# A nanobody against a UTRA domain-containing protein

The starting design is a nanobody that sits against a UTRA domain-containing protein from Hyphomicrobiales, using its three CDR loops and part of its framework.

Target: MPVEIDRPVAGDEVVLLERTTPQRYREWLIALTGGIEGVPAEIRNRIPAPEEELKTLLARMLPGDELWLARSRRFEPTALIGNRGIAVVRNGHAVWYRIGMHH

Starting nanobody: QVQLVESGGGLVQAGGSLRLSCAASGRILSTLIAAWFRQAPGKEREFVAAVFWSGTISYADSVKGRFTISRDNAKNTVFLQMNSLKPEDTAVYYCAAYILESDDKGRVAKFYWGQGTQVTVSS

Predicted structure:
Amino acid sequence: MPVEIDRPVAGDEVVLLERTTPQRYREWLIALTGGIEGVPAEIRNRIPAPEEELKTLLARMLPGDELWLARSRRFEPTALIGNRGIAVVRNGHAVWYRIGMHH
Amino acid sequence: QVQLVESGGGLVQAGGSLRLSCAASGRILSTLIAAWFRQAPGKEREFVAAVFWSGTISYADSVKGRFTISRDNAKNTVFLQMNSLKPEDTAVYYCAAYILESDDKGRVAKFYWGQGTQVTVSS
């Protein structure tokens, strides 16, 4: 059974950064790590499509919902505090959040 | 820095089972990708299995249904359960991982290889 990694949130628990897509979210996370060119091609070619990776989060969306890049409210990355992720936004408020990277 | 150490290899009769472990040590923030490769004498290293940050798993066709990759995030350890072993599974098995770590300037992800563990399957 897959571990549940999507969590319900109140809108004030995360800070919304910009509207996004599964592909742009993937690119954002990769950029934050410094790139993936050092990962062998045999592994890179097997990375799931961005939509497949997010399928459980996407399944929680209702008509009119949006995806947004987001971060934790407490966020001091030089002090290794906080996280970055992707949120489902409904009526202007985050309702689901998946952490993509801890800081 | 980060080191990956495999264990659990050994000699087993065909049809038997082994469980490999790969423990990551160092200042690890997250394991983004974990994988197993193997290399038989005289052959090129080949992909065996991987688990990605989403939890999605991929297997080489030659091991699908017989091998299971799993991980324990709390212990920074990746496992390979190998069942129904065949003599052609004989190889040095390598753990590999793409690991997010902190350095003096912040966060960086780097790719690491273990030194390998021998698996020998006798007929």
């Amino acid at each position: 059974m897959p571990v549940e990694i999507d969590r319900p949130v109140a809108g004030d628990e995360v800070v919304l950064l910009e509207r996004t897509t599964p592909q742009r979210y993937r690119e954002w996370l990769i950029a934050l790590t410094g790139g993936i060119e050092g990962v062998p091609a045999e592994i890179r070619n097997r990375i799931p499509a961005p939509e497949e990776e997010l399928k459980t989060l996407l399944a929680r969306m209702l008509p009119g919902d949006e995806l947004w890049l987001a971060r934790s409210r407490r966020f001091e990355p030089t002090a290794l505090i906080g996280n970055r992720g992707i949120a489902v936004v409904r009526n202007g408020h985050a309702v689901w959040y998946r952490i993509g990277m801890h800081h | 820095q980060v080191q990956l150490v495999e264990s659990g290899g050994g000699l087993v009769q065909a049809g038997g089972s082994l469980r490999l472990s790969c423990a990551a040590s160092g200042r690890i923030l997250s394991t983004l990708i974990a994988a197993w490769f193997r290399q038989a004498p005289g052959k090129e290293r080949e992909f065996v299995a991987a688990v990605f940050w989403s939890g999605t798993i991929s297997y080489a066709d030659s091991v699908k249904g017989r091998f299971t990759i799993s991980r324990d995030n709390a212990k920074n350890t990746v496992f390979l359960q190998m069942n129904s072993l065949k003599p052609e599974d004989t190889a040095v098995y390598y753990c590999a991982a793409y690991i997010l770590e902190s350095d003096d300037k912040g966060r960086v992800a780097k790719f690491y290889w273990g030194q390998g563990t021998q698996v020998t399957v006798s007929s």

Numbering runs sequentially along each chain, with no antibody scheme. The binder's F37, F47 and F52 gather around the target helix carrying I43 and R46. CDR2 extends toward target E53, while CDR3 lies over the target loop around V39 and reaches H103. All structures and binding effects here, however believable, are computed rather than measured.

Each variant is built on the best design so far, called the parent, and compared with it.

## The CDR3 edge and CDR2

The first change is R to L at position 107 in CDR3, where the arginine lies against target H103 and hydrogen bonds to it. The predicted effect is neutral. Leucine only grazes target L32, M101 and H103, so the hydrogen bond seems dispensable.

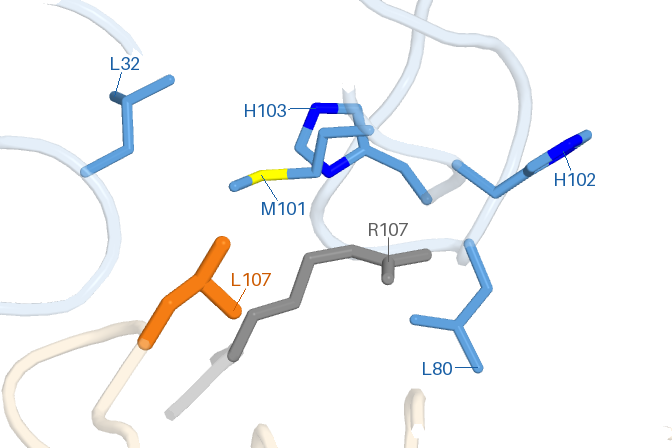
R to L at 107 near target L32, M101 and H103, with the old side chain gray, the new one orange and target residues blue. Dashes in these pictures mark polar contacts in a single prediction; the discussion ignores those that don't recur across predictions.

In CDR2, a serine resting on target E53 is changed, S to A at position 54. Predicted binding holds steady. Alanine brushes target I5 and E53, and the hydroxyl appears to contribute little in this pose.

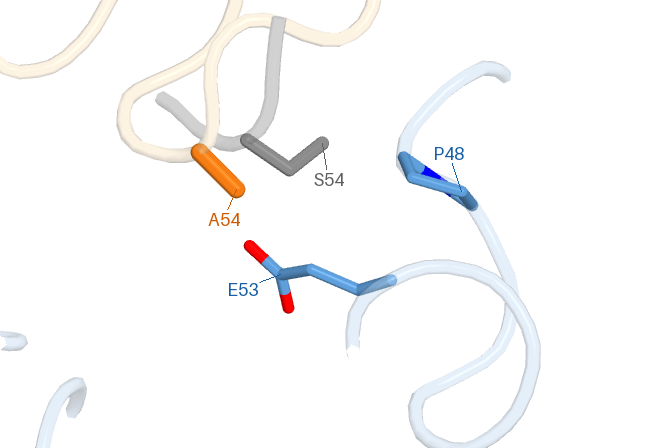
S to A at 54, beside target P48 and E53.

The next variant pairs F to G at position 52 with S to D at position 54. The phenylalanine covers target I43, R46, I47 and P48, and the serine meets E53. This is a far poorer predicted binder, with no reliable placement on the target. Losing the ring and putting an acid beside E53 could both hurt, but the pair cannot separate them.

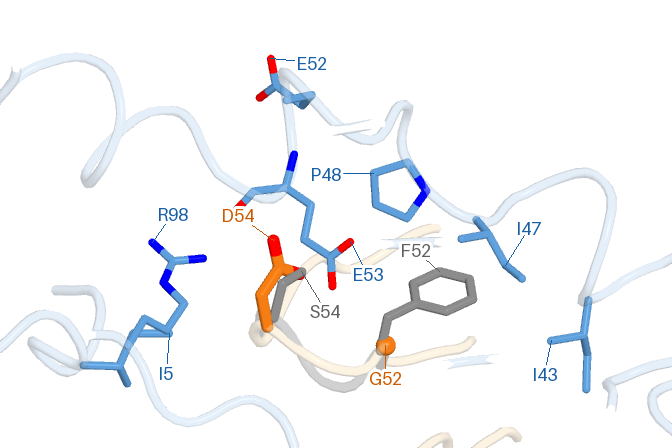
F to G at 52 and S to D at 54, laid onto the parent's pose near target I43, I47, P48 and E53.

## Around target V39, T33 and R46

Y to N at position 98 replaces a CDR3 tyrosine that contacts target I36 and V39 and hydrogen bonds to the backbone of G35. The predicted effect is negligible. Asparagine keeps only the V39 contact, suggesting that the tyrosine's longer reach is optional.

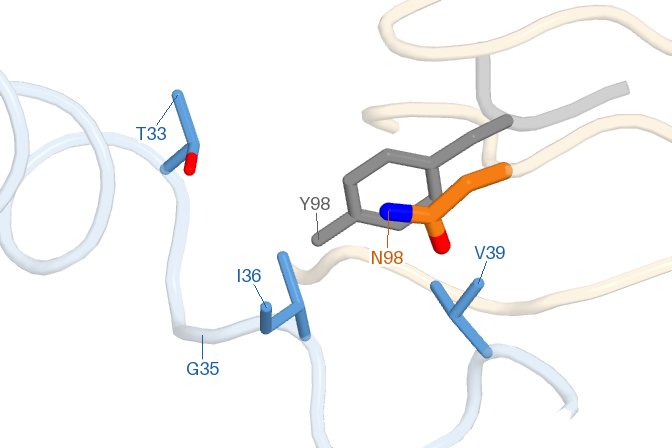
Y to N at 98, with target G35, I36 and V39.

Y to F at position 59 takes the hydroxyl from a CDR2 residue at the fringe of target R46. The variant is level with the parent in predicted binding. Its backbone now hydrogen bonds to R46, while binder R107 comes near the like-charged target R84; these may offset each other, or both may be minor.

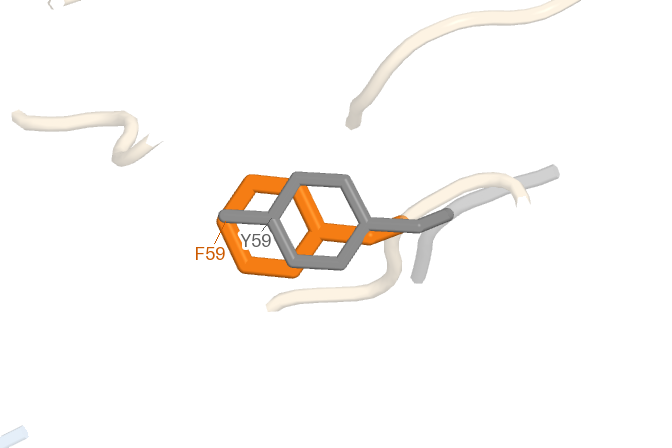
Y to F at 59, with no target residue close enough to draw.

A CDR3 valine that skims target T33 is enlarged, V to F at position 108. The prediction hardly moves. The ring makes no more of T33 than valine does, so its extra surface probably goes unused.

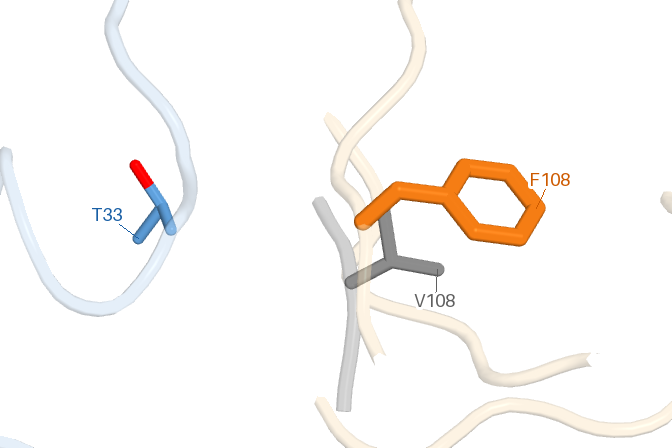
V to F at 108, beside target T33.

S to D at position 58 alters a CDR2 serine hydrogen bonded to target R46. The predicted effect is neutral. Aspartate does form a salt bridge with R46, but the cost of stripping water from both charges may cancel the gain. The starting design remains the parent.

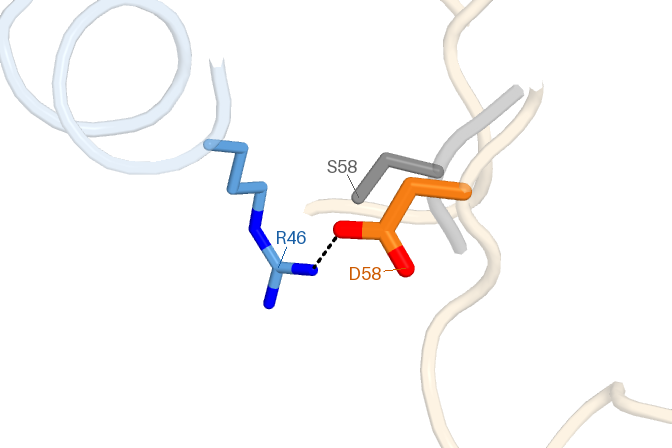
S to D at 58, facing target R46.

F to E at position 52 comes together with A to Y at position 109. The phenylalanine lies on target I43, R46, I47 and P48; the CDR3 alanine touches T33 and shares a backbone hydrogen bond with it. The predicted effect is strongly negative, and no convincing pose emerges. A charge on a largely hydrophobic patch is one plausible cause, and crowding by the tyrosine is another.

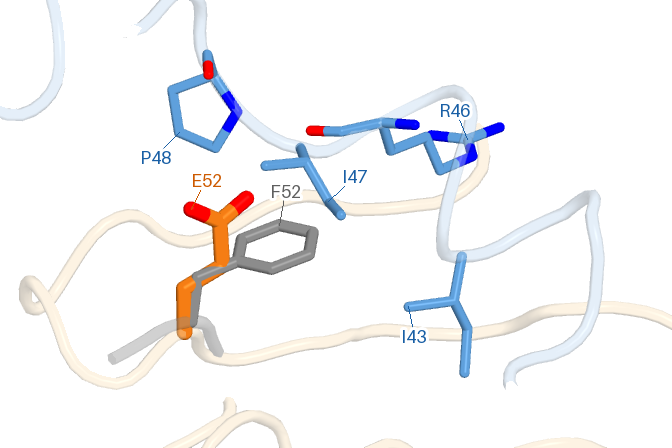
F to E at 52, laid onto the parent's pose among target I43, R46, I47 and P48.

## The CDR2 tip and the target's I43 helix

G to W at position 55 is combined with S to E at position 58. The glycine has no consistent target contact, and the serine hydrogen bonds to target R46. The result is a better predicted binder, which becomes the parent. W55 lands on target I5, and E58 rests on P48. Binder S54 now hydrogen bonds to the backbone of target G100, while binder W53 gains target L29 but loses its hydrogen bond to E53. CDR2 seems to have resettled toward the target strand, though neither change can yet take the credit.

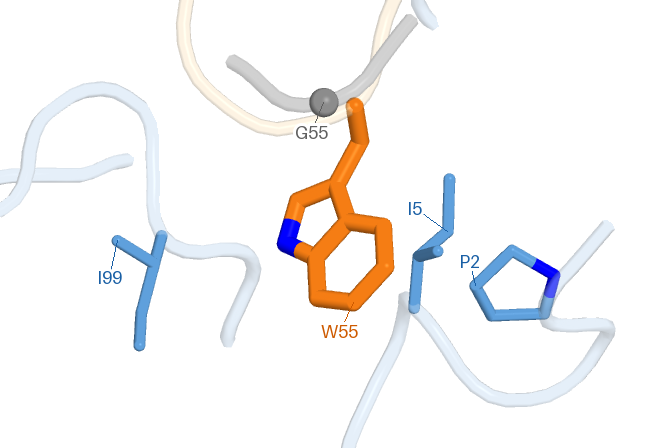
G to W at 55 near target P2, I5 and I99, with the old binder laid onto the new pose.

F to I at position 111 removes a CDR3 ring spanning target V39, P40 and I43. Here the predicted effect is negative. Isoleucine reaches only P40, and binder S54 loses its bonds to target G100. The broad ring probably helps hold the whole pose in place.

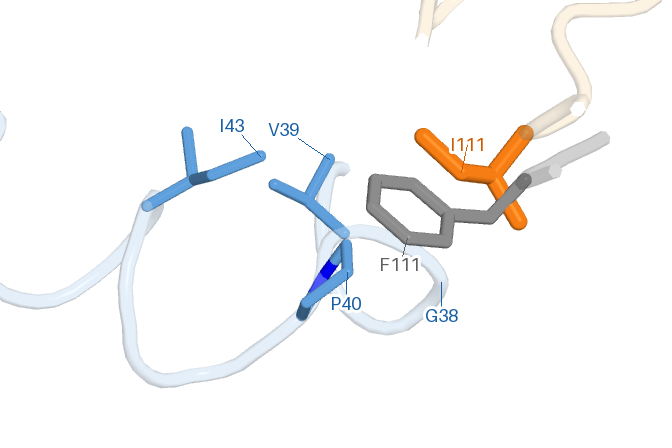
F to I at 111, against target V39, P40 and I43.

At the base of CDR3, A to E at position 96 replaces a residue with no lasting target contact. This makes a poorer predicted binder. The glutamate just reaches target I43, binder F52 loses that same residue, and the bonds to target G100 disappear. A charge beside this hydrophobic contact may be what disturbs the fit.

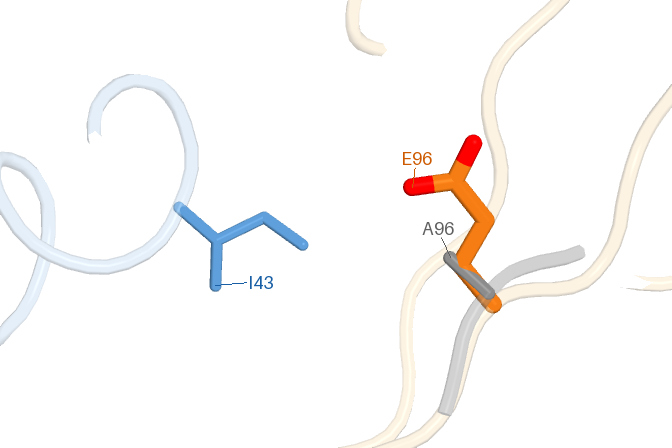
A to E at 96, near target I43.

## The target strand and neighboring contacts

The serine now bonded to the backbone of target G100 is changed, S to L at position 54. The predicted effect is positive, and the leucine is carried forward. It lies along target I99, G100 and H102, while binder W55 adds contact with target R98 and a hydrogen bond to the I99 backbone. With the loop against the strand, a larger nonpolar side chain apparently offers more than serine's hydrogen bonds.

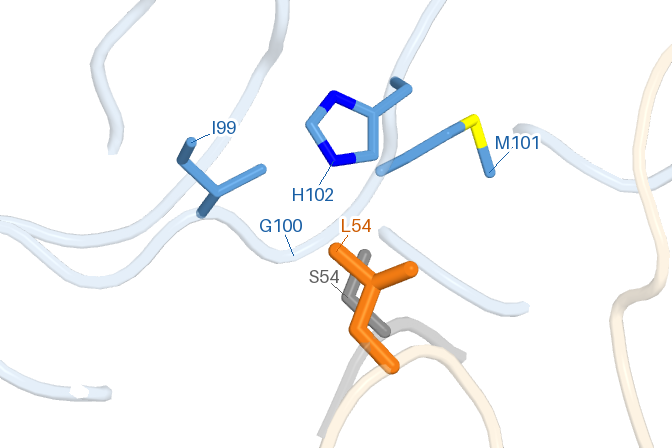
S to L at 54, along target I99, G100, M101 and H102.

Y to L at position 98 revisits the tyrosine, which now touches target I36, G38 and V39 and still bonds to the G35 backbone. Predicted binding is essentially unchanged. Like asparagine, leucine retains just V39, so this position looks tolerant.

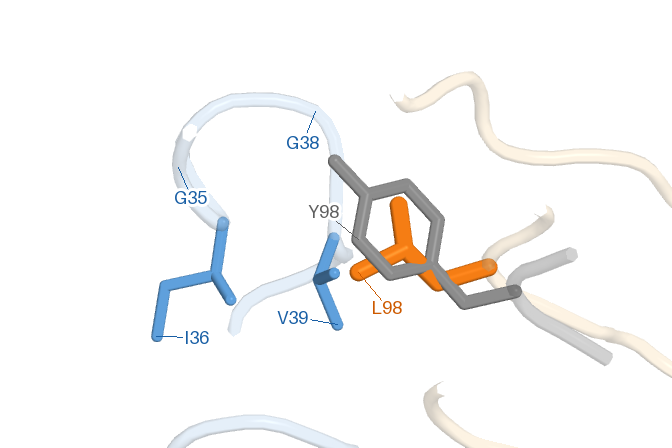
Y to L at 98, beside target G35, I36, G38 and V39.

E to S at position 58 restores the original residue in place of the glutamate on target P48. The variant is neither a better nor a poorer predicted binder. Serine returns to target R46, bonding to its backbone. Since the glutamate is dispensable, the earlier paired gain probably comes from W55. The parent keeps E58.

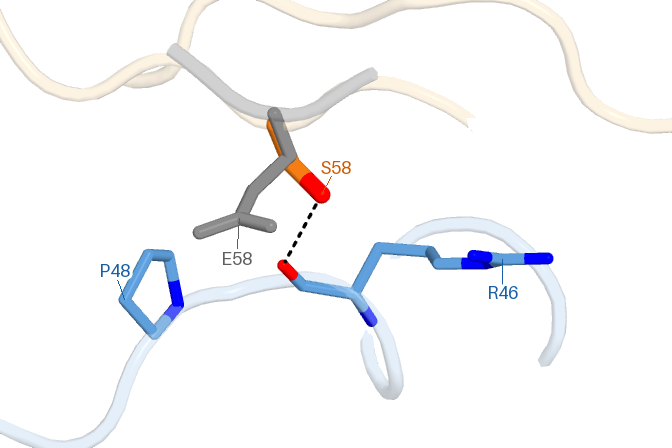
E to S at 58, with target R46 and P48.

W to V at position 55 shrinks the residue that contacts target I5 and R98 and bonds to the I99 backbone. The predicted effect is negative. Valine holds only I5, and binder L54 loses target G100. Being hydrophobic seems insufficient here without the indole's reach and hydrogen-bonding ability.

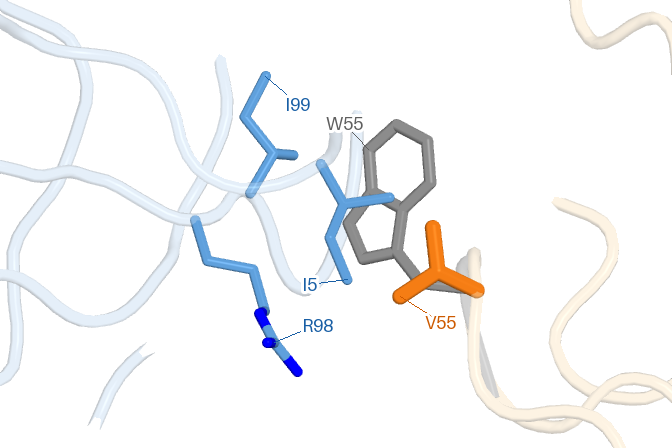
W to V at 55, near target I5, R98 and I99.

## CDR1 and the central hydrophobic patch

In CDR1, I to R at position 33 replaces an isoleucine lying on target V39. The variant is a much poorer predicted binder, and its position on the target is uncertain. A long, charged side chain probably cannot be accommodated in these nonpolar surroundings.

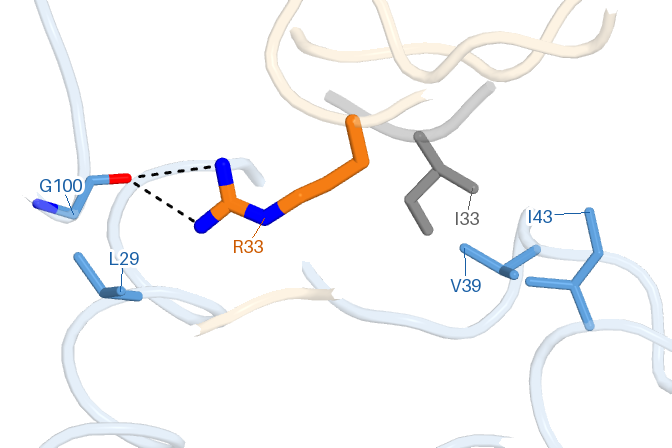
I to R at 33, with target L29, V39, I43 and G100.

F to L at position 52 tests this site alone, where the ring now covers target I43, R46 and I47. The predicted effect is negative. Leucine keeps only I47, and binder T56 and E58 lose contacts with target E53 and P48. The ring's breadth appears to matter, consistent with both earlier variants that lack it.

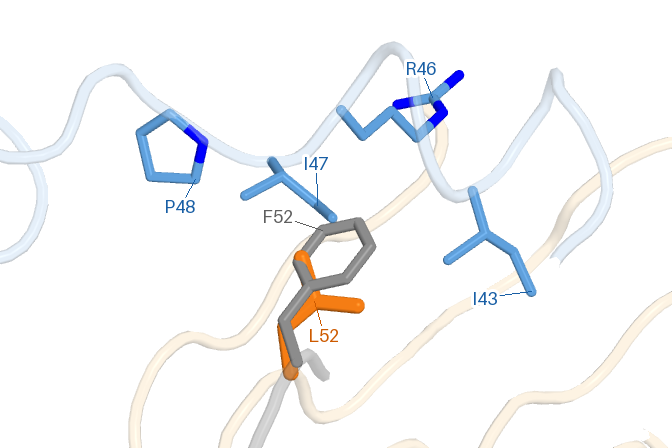
F to L at 52, among target I43, R46, I47 and P48.

L to P at position 32 changes a CDR1 residue resting on target T33. This gives a better predicted binder and is kept. Proline still touches T33, and binder Y98 gains some contact with target G35. The contacts explain little; proline may stiffen CDR1 in a suitable shape.

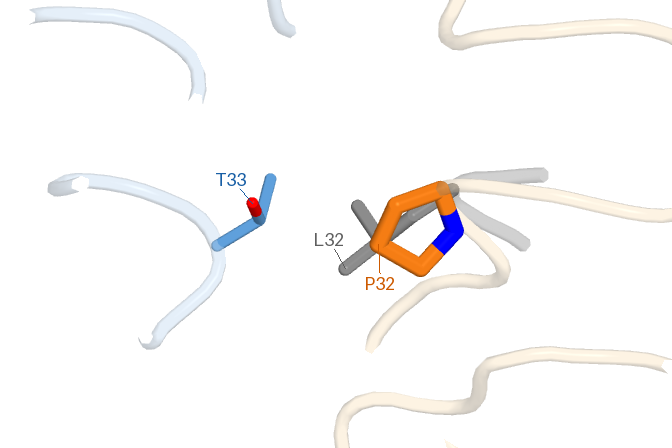
L to P at 32, beside target T33.

## What the target wants

The best design carries P32, L54, W55 and E58, and is a far better predicted binder than the start.

Final nanobody: QVQLVESGGGLVQAGGSLRLSCAASGRILSTPIAAWFRQAPGKEREFVAAVFWLWTIEYADSVKGRFTISRDNAKNTVFLQMNSLKPEDTAVYYCAAYILESDDKGRVAKFYWGQGTQVTVSS

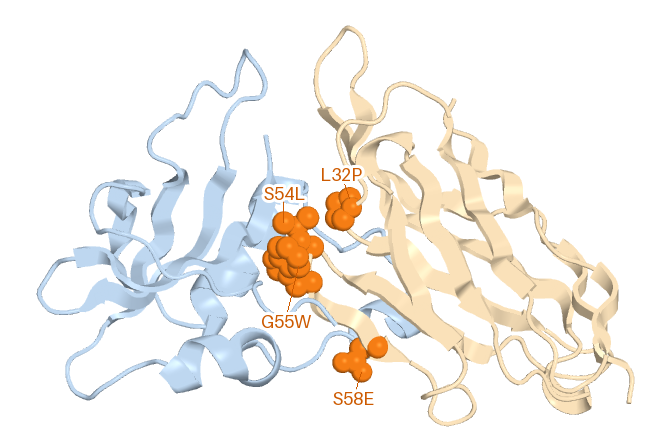
The final complex, with the target pale blue, the binder pale orange and side chains that differ from the start as orange spheres.

The predictions favor broad aromatic rings at binder positions 52 and 111, covering the target surface from V39 to I47, with nonpolar isoleucine at 33 and small, uncharged alanine at 96. At the CDR2 tip they favor leucine at 54 and tryptophan at 55 against the target's R98 to H102 strand, and in CDR1, proline at 32. Binder F37, F47 and W53 also sit in the interface, but are never varied.

Binder positions 58, 59, 98, 107 and 108 tolerate the replacements tried, and a salt bridge to target R46 brings no predicted gain. The changes to avoid are smaller side chains at 52, 55 or 111, and charges introduced beside the target's hydrophobic V39 and I43.